Tuning a nanobody against a Paenibacillus DUF386 protein

The target is a DUF386 domain-containing protein from Paenibacillus: MILGDIRNLDQEKHLYPSAVRRGLEYIMLHQLEDAPPGKYELESEEMFAIVQEYTTMPICGQQYESHYSYIDIQYLVSGMERIGWKRYDESLKISVNRLCEDDIQFYEDGFSLSETDKLSGKESWQREGSDLIMEPGLFAVFFPTDLHRPCGHVHRESRIRKIVIKIHRSLFMI

The binder starts as this nanobody: DVQLQASGGGSVQAGGSLRLSCVASQNLNSFVSMGWYRQVPGSQRERVALIAGRSKYYAGSVEGRFTISRDNAKNSIYLQMNNLKPEDSAVYYCRANYYGFYWGQGTQVTVSS

Here is the predicted structure of the unmutated complex.
């Protein structure tokens, strides 16, 4: 996972994988901050942008997700968003596997009070997640081993504008 | 919230120069980006120039002729417009991104042939 600020792109871009650098540069070059919500081709099928607008929600009851074929760059244009982050762990329960159809997999909430009571000590072995507080100009890069839970409030409901750049994993191969 | 005041518009003959200024009510480093947009009657606003950190971006129609710059001490951005053409005639607006988009009042630029 990479967490960065677009305002530092000029100083830091040579430290990123080439595909990540190009994706970040396309945000401004293609004026994606101003584009209507929709899908925009950047490098054929291997790299495209999704411009999204939505209102944040409570993260309670939302599931973590991951992708296999595409890496996400999630860039916040306006508003505020909480994105949960968790490391992949083979002990996590998969709730929905749509990797073949939609390149997405969902995970169950790994914690339950009744399971905690029965499994005394096992819940202490589950990885704790972290929350990313996304502000305008921040971006996060999620690799296949980075579970993420977007759309959360920070303090209260926020109308957000976000750009998700999908980068096919083949663009990271030498 | 964010207040932006644009100035420096006017009338000039083709080939001339103008410098637009936009003063912000707060430190420019608090903004993700600032930019200049222009609009002719009946059209949508189009981006002319953008500055984000040290990165600068220009519309193809103005590249090489216009320069965006910033002065953090004065909370100001500028647009230096050289070799002006009649098609550059428009109302020019500055914009800041700060948890949303904020617009200054327009300043008229008129380029006569």
């Amino acid at each position: 996972m990479i967490l960065g600020d677009i305002r530092n792109l000029d100083q830091e871009k040579h430290l990123y994988p080439s595909a990540v650098r190009r994706g970040l540069e396309y945000i401004m070059l293609h004026q994606l901050e101003d584009a209507p919500p929709g899908k925009y081709e950047l490098e054929s099928e291997e790299m495209f942008a999704i411009v999204q607008e939505y209102t944040t929600m409570p993260i309670c009851g939302q599931q973590y997700e991951s992708h296999y074929s595409y890496i996400d760059i999630q860039y916040l244009v306006s508003g505020m968003e909480r994105i949960g982050w968790k490391r992949y762990d083979e002990s996590l329960k998969i709730s929905v596997n749509r990797l073949c159809e939609d390149d997405i997999q969902f995970y169950e909430d790994g914690f339950s009070l009744s399971e905690t009571d029965k499994l005394s000590g096992k819940e202490s072995w589950q990885r704790e997640g972290s929350d990313l507080i996304m502000e305008p100009g921040l971006f996060a890069v999620f690799f296949p081993t980075d579970l993420h839970r977007p759309c959360g409030h920070v303090h209260r409901e926020s109308r957000i504008r976000k750009i998700v750049i999908k980068i096919h994993r083949s663009l990271f191969m030498i | 919230d964010v207040q932006l005041q644009a100035s420096g518009g006017g009338s000039v003959q083709a080939g001339g120069s103008l410098r637009l200024s936009c003063v912000a009510s707060q430190n420019l480093n608090s903004f993700v980006s600032m930019g200049w947009y222009r609009q002719v009657p009946g059209s949508q606003r189009e981006r002319v120039a953008l500055i984000a950190g040290r990165s600068k971006y220009y519309a193809g129609s103005v590249e090489g002729r216009f320069t965006i710059s910033r002065d953090n001490a004065k909370n100001s951005i500028y647009l230096q417009m050289n070799n002006l053409k009649p098609e550059d005639s428009a109302v020019y607006y500055c914009r800041a991104n700060y948890y949303g988009f904020y617009w200054g009042q327009g300043t008229q630029v008129t380029v006569s042939s």

Residues are numbered sequentially along each chain, not by an antibody scheme. Every structure and binding effect here is inferred by computation, and none is measured.

The site spans helices, strands and loops. On the helical side, the nanobody's CDR1 loop meets target Arg7, while CDR2 lays Leu50 and Tyr57 against target Met28 and Arg54 against target Asp10 and Gln11. From the framework, Tyr37 hydrogen-bonds to target Asp34 and Arg47 to the backbone of Met28. CDR3 pairs its Arg95 with Asp34 and runs past target Val77 toward Met80, Glu135 and Pro136. Each variant is made from the best design so far, called the parent, and compared with it.

Leu50→Asn scores far below the parent. In CDR2, the leucine rests against target Met28, one greasy side chain on another. Asparagine is similar in size but polar, which probably makes it a poor partner for methionine, and the variant has no reliable predicted placement on the target.

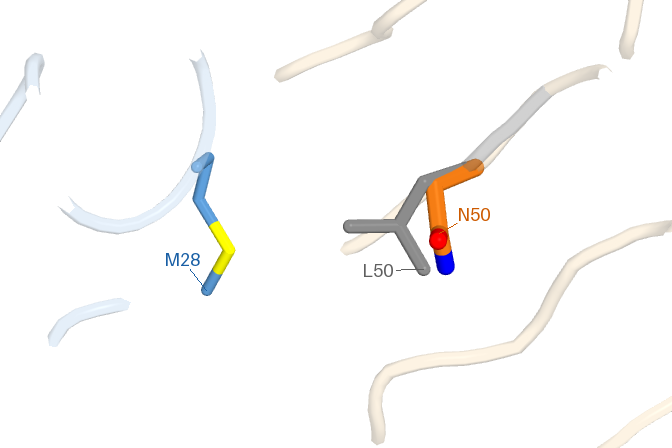
Leu50→Asn beside target Met28, overlaid on the parent's pose, with the old side chain gray, the new one orange and the target blue. Here and below, any dashes link polar atoms that lie close in one sampled model; a bond that most other predictions lack is treated as absent in the text.

Gly53→Val, also in CDR2, lands far below the parent. The glycine only grazes target Arg7, yet with valine there is no convincing bound arrangement. The loop may need a backbone shape that glycine adopts easily, or it may lack room for a branched side chain.

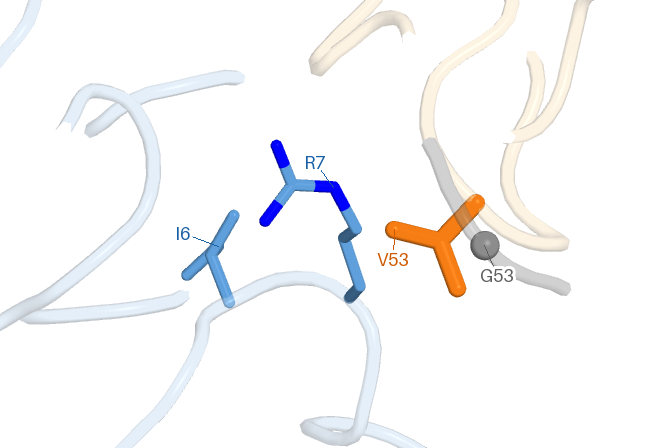
Gly53→Val with target Ile6 and Arg7.

Gly100→Gln in CDR3 scores above the parent and is carried forward. Both residues merely brush target Ser78, but next door, binder Tyr99 gains a backbone-to-backbone hydrogen bond with target Gly79. Farther off, binder Arg54 loses its packing against target Asp10. Glutamine is less flexible than glycine and may help by steadying the loop.

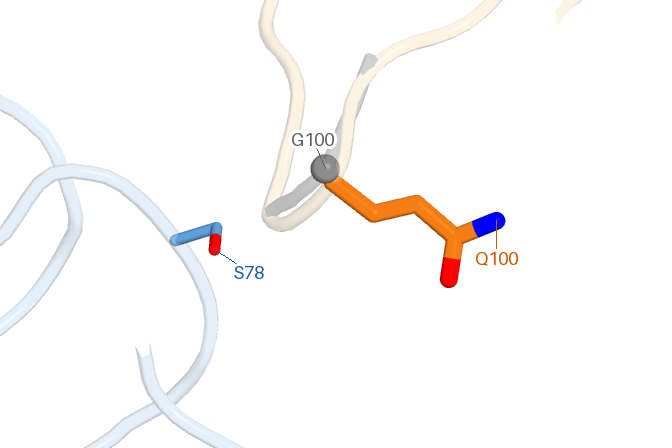
Gly100→Gln next to target Ser78.

With Phe31→Gly in CDR1, the design scores far below its parent. The phenylalanine hardly reaches target Arg7, so lost contacts do not explain why the variant cannot be placed with confidence. Perhaps the ring supports the shape of CDR1 itself.

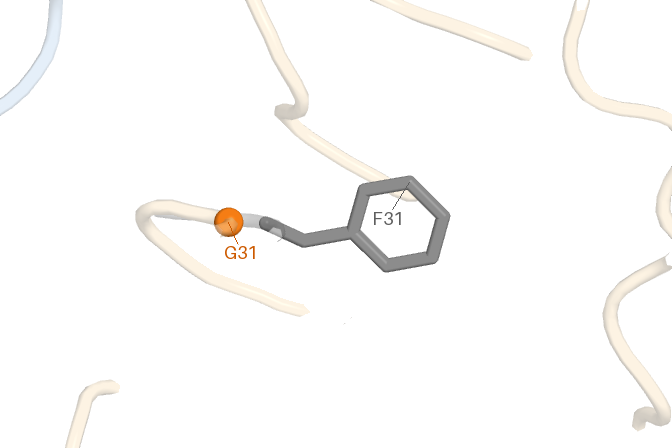
Phe31→Gly, with no target residue near enough to draw.

Phe31→Glu also falls far below the parent. A negative charge near target Arg7 might look attractive, but no dependable pose emerges to support a salt bridge. Glutamate presumably cannot do the structural work of a large nonpolar ring.

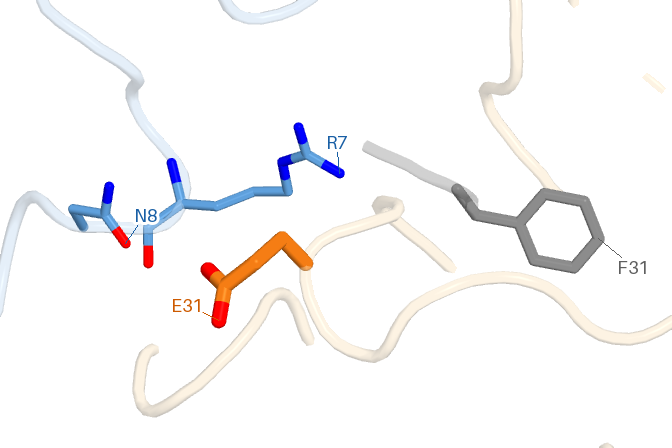
Phe31→Glu overlaid on the parent's pose, near target Arg7 and Asn8.

Asn97→Gln in CDR3 scores above the parent and takes its place. The amide, now one carbon farther out, keeps its hydrogen bond to the backbone of target Val77. Elsewhere, binder Arg47 gains a salt bridge with target Glu33, and binder Arg54 again leans on target Asp10. The extra reach may let the nanobody settle more comfortably across the site.

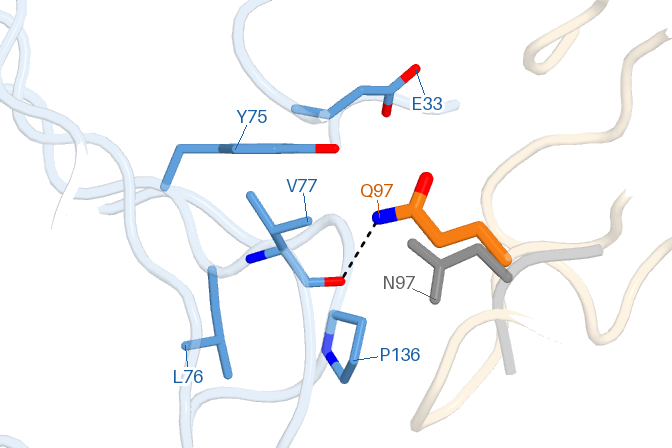
Asn97→Gln among target Glu33, Tyr75, Leu76, Val77 and Pro136.

Ser30→Lys scores about level with the parent, which stays. Either residue at this CDR1 position only skims target Arg7, so the added length and positive charge probably point into solvent.

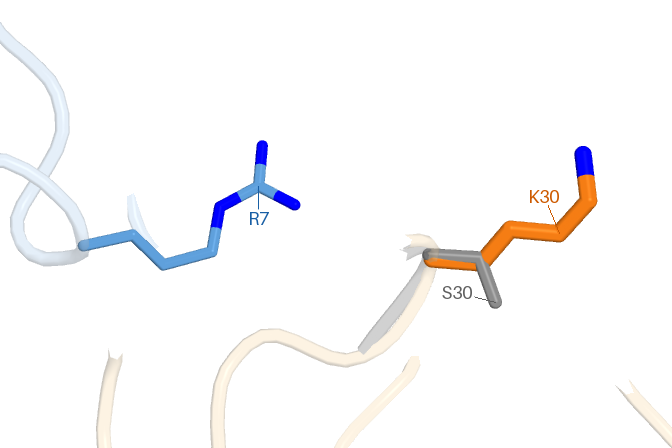
Ser30→Lys near target Arg7.

Arg54→His in CDR2 roughly ties with the parent and is not kept. Arginine lies against target Asp10 and Gln11, whereas histidine gives up Asp10, stays against Gln11 and adds a hydrogen bond to it. The trade appears to be even.

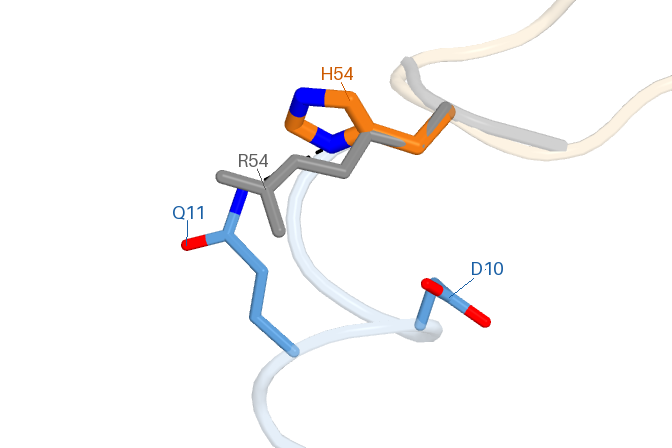
Arg54→His with target Asp10 and Gln11.

Ala52→Val scores above the parent and becomes the new one. This CDR2 alanine scarcely meets target Met28, while valine packs against target Ile6, a good nonpolar match for its branched side chain. Nearby, binder Arg54 goes from simple packing to a salt bridge with target Asp10. Both changes plausibly contribute.

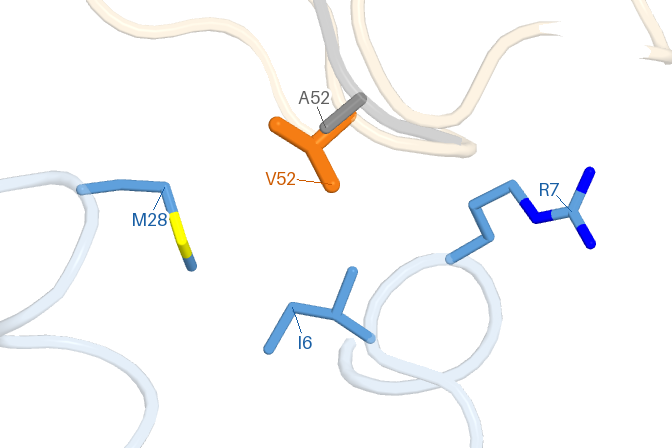
Ala52→Val amid target Ile6, Arg7 and Met28.

Tyr99→Phe in CDR3 comes out even with the parent, so tyrosine remains. Removing the hydroxyl costs a hydrogen bond to target Glu135, but the ring still covers Met80, Glu135 and Pro136, and the backbone bond to Gly79 holds. The hydroxyl seems to add little, perhaps because water serves the glutamate equally well.

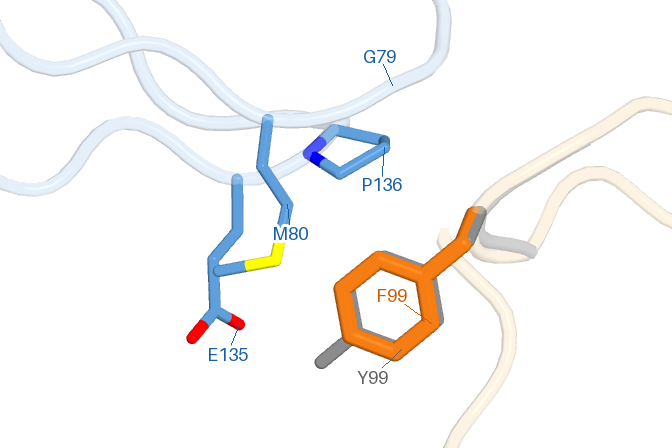
Tyr99→Phe with target Gly79, Met80, Glu135 and Pro136.

Val52→Phe scores below the parent. The ring keeps valine's contact with target Ile6 and adds one with Met28, so the contacts alone do not explain the drop. With valine ahead of both alanine and phenylalanine, this space probably suits a medium-sized side chain.

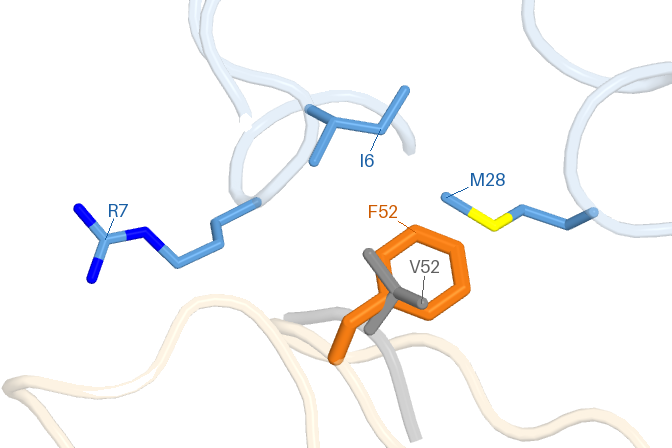
Val52→Phe amid target Ile6, Arg7 and Met28.

Asn29→Ser in CDR1 scores on a par with the parent, which is retained. The hydrogen bond to target Arg7 uses the binder's backbone, and serine makes it just as asparagine does.

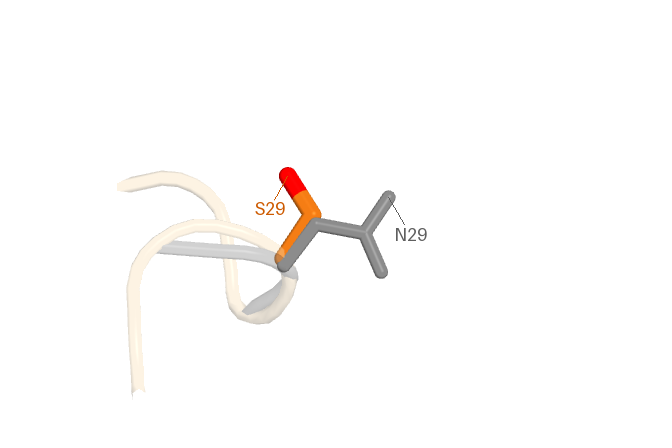
Asn29→Ser, with no target residue close enough to show.

Tyr57→Asp puts the design far below the parent. In CDR2, the tyrosine covers target Met28 and Leu29, but the variant docks differently, with aspartate against target Arg7. A short, charged side chain is ill suited to that nonpolar patch, and losing the ring likely removes an anchor.

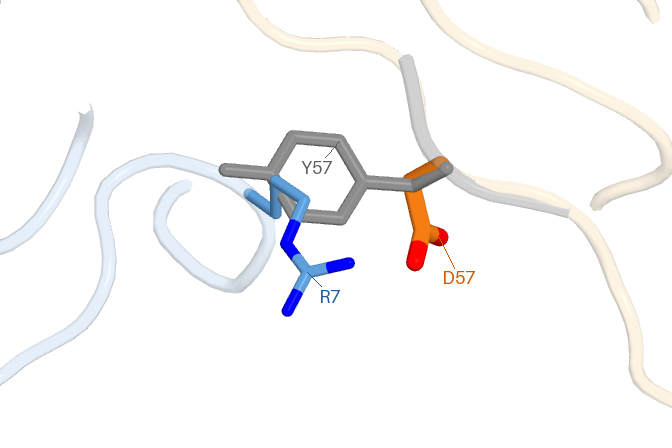
Tyr57→Asp near target Arg7, with the parent overlaid on the variant's pose.

Ser55→Trp scores far below the parent. The small CDR2 serine makes only glancing contact with target Asp10, and with tryptophan the complex has no trustworthy pose. The bulky ring may crowd the target helix or distort its own loop.

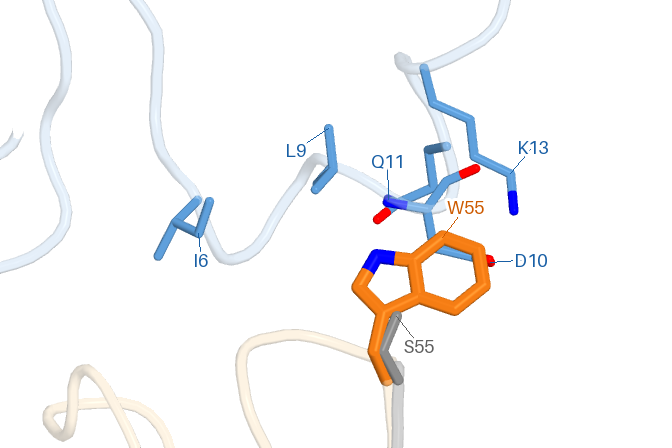
Ser55→Trp overlaid on the parent's pose, with target Ile6, Leu9, Asp10, Gln11 and Lys13.

Back in CDR1, Phe31→Gln scores below the parent. A faint touch on target Arg7 becomes a backbone hydrogen bond, but binder Tyr99 loses its hydrogen bond to target Glu135 and its packing on Glu135 and Pro136. This suggests that the phenylalanine helps position CDR3.

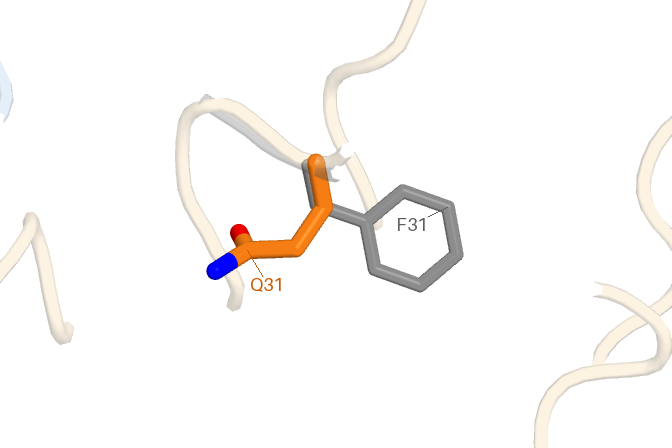
A close-up of Phe31→Gln, without target residues.

Ser30→Thr about matches the parent and is set aside. Threonine adds a methyl group but, like serine, stays at the fringe of target Arg7. As with lysine, the side chain here seems to matter little.

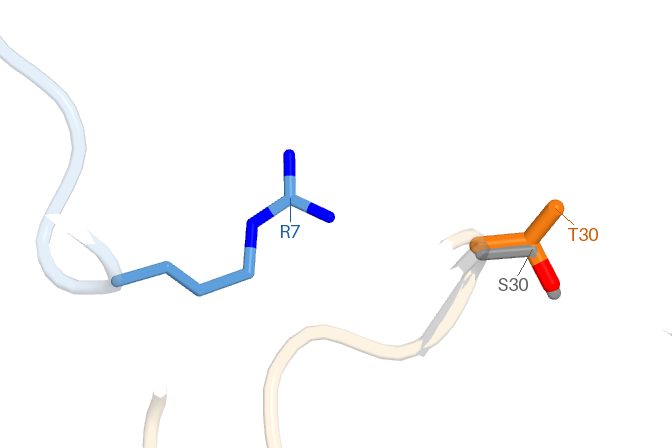
Ser30→Thr near target Arg7.

Phe31→Asp ends up below the parent. Like glutamine, it gains a backbone hydrogen bond to target Arg7 while binder Tyr99 loses its hold on target Glu135 and Pro136. The same pattern from a neutral and a charged residue points to the missing ring as the likely cause.

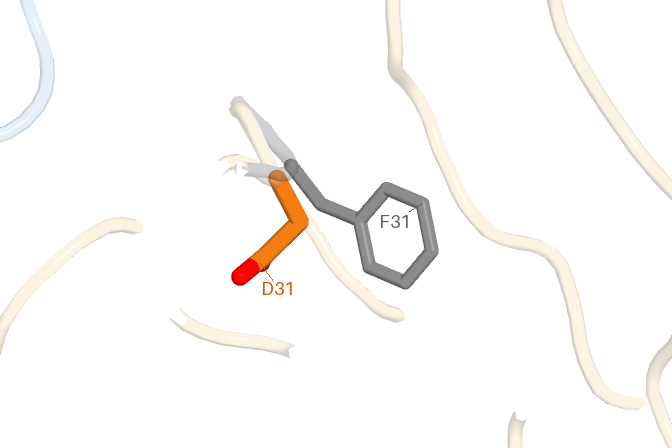
A close-up of Phe31→Asp, showing only the binder.

Tyr99→Asp scores about the same as the parent, which stands. The packing on target Met80, Glu135 and Pro136 disappears, as does the hydrogen bond to Glu135, leaving the backbone bond to Gly79. That bond, shared by tyrosine, phenylalanine and aspartate, may be what counts here. If so, the lost Tyr99 contacts in the Phe31 variants are more likely a symptom than the cause of their decline.

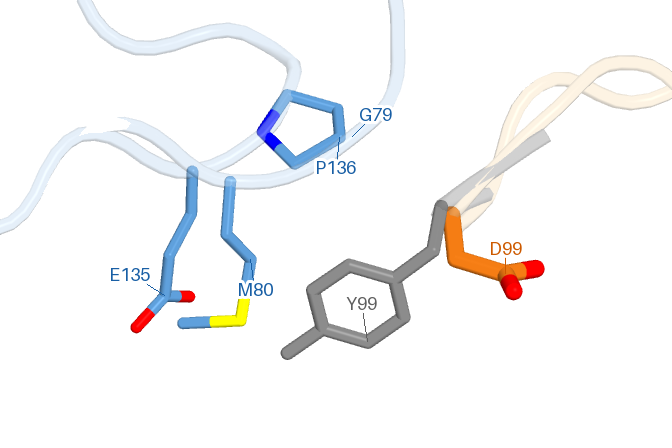
Tyr99→Asp with target Gly79, Met80, Glu135 and Pro136.

The best design carries Ala52→Val, Asn97→Gln and Gly100→Gln. It scores far above the start, and its interface is predicted with confidence.

Its sequence is: DVQLQASGGGSVQAGGSLRLSCVASQNLNSFVSMGWYRQVPGSQRERVALIVGRSKYYAGSVEGRFTISRDNAKNSIYLQMNNLKPEDSAVYYCRAQYYQFYWGQGTQVTVSS

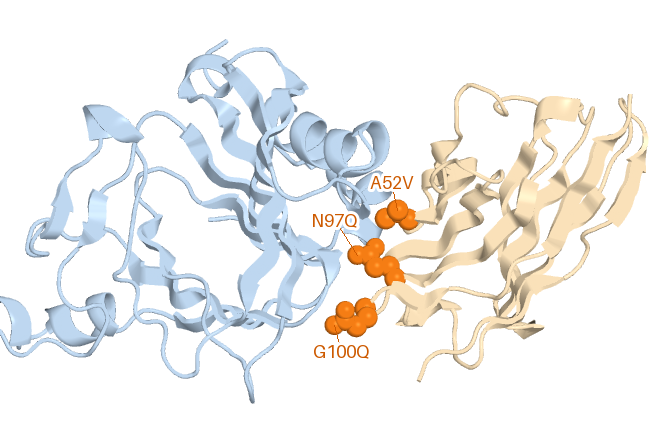
The final complex, with the target pale blue, the binder pale orange and the mutated side chains as orange spheres.

The predictions favor a binder that covers the target's nonpolar helical patch with side chains of fitting size: Leu50 and Tyr57 on target Met28, Tyr57 also on Leu29, and a medium-sized Val52 on Ile6. Around that patch, binder Arg47, Arg54 and Arg95 pair with target Glu33, Asp10 and Asp34, respectively. Of those arginines only Arg54 is varied, and histidine does about as well in a parent that lacks the salt bridge.

In CDR3, the favored design bonds to the target's backbone, through Gln97 to Val77 and through the main chain of residue 99 to Gly79, with glutamine preferred over glycine at 100. Binder positions 29, 30 and 99 tolerate the replacements tried.

The predictions argue against small polar residues at binder positions 50 and 57, a large ring at 52, and added bulk at Gly53 or Ser55. They also favor keeping Phe31, which, like those last two, hardly touches the target yet outperforms every replacement tried.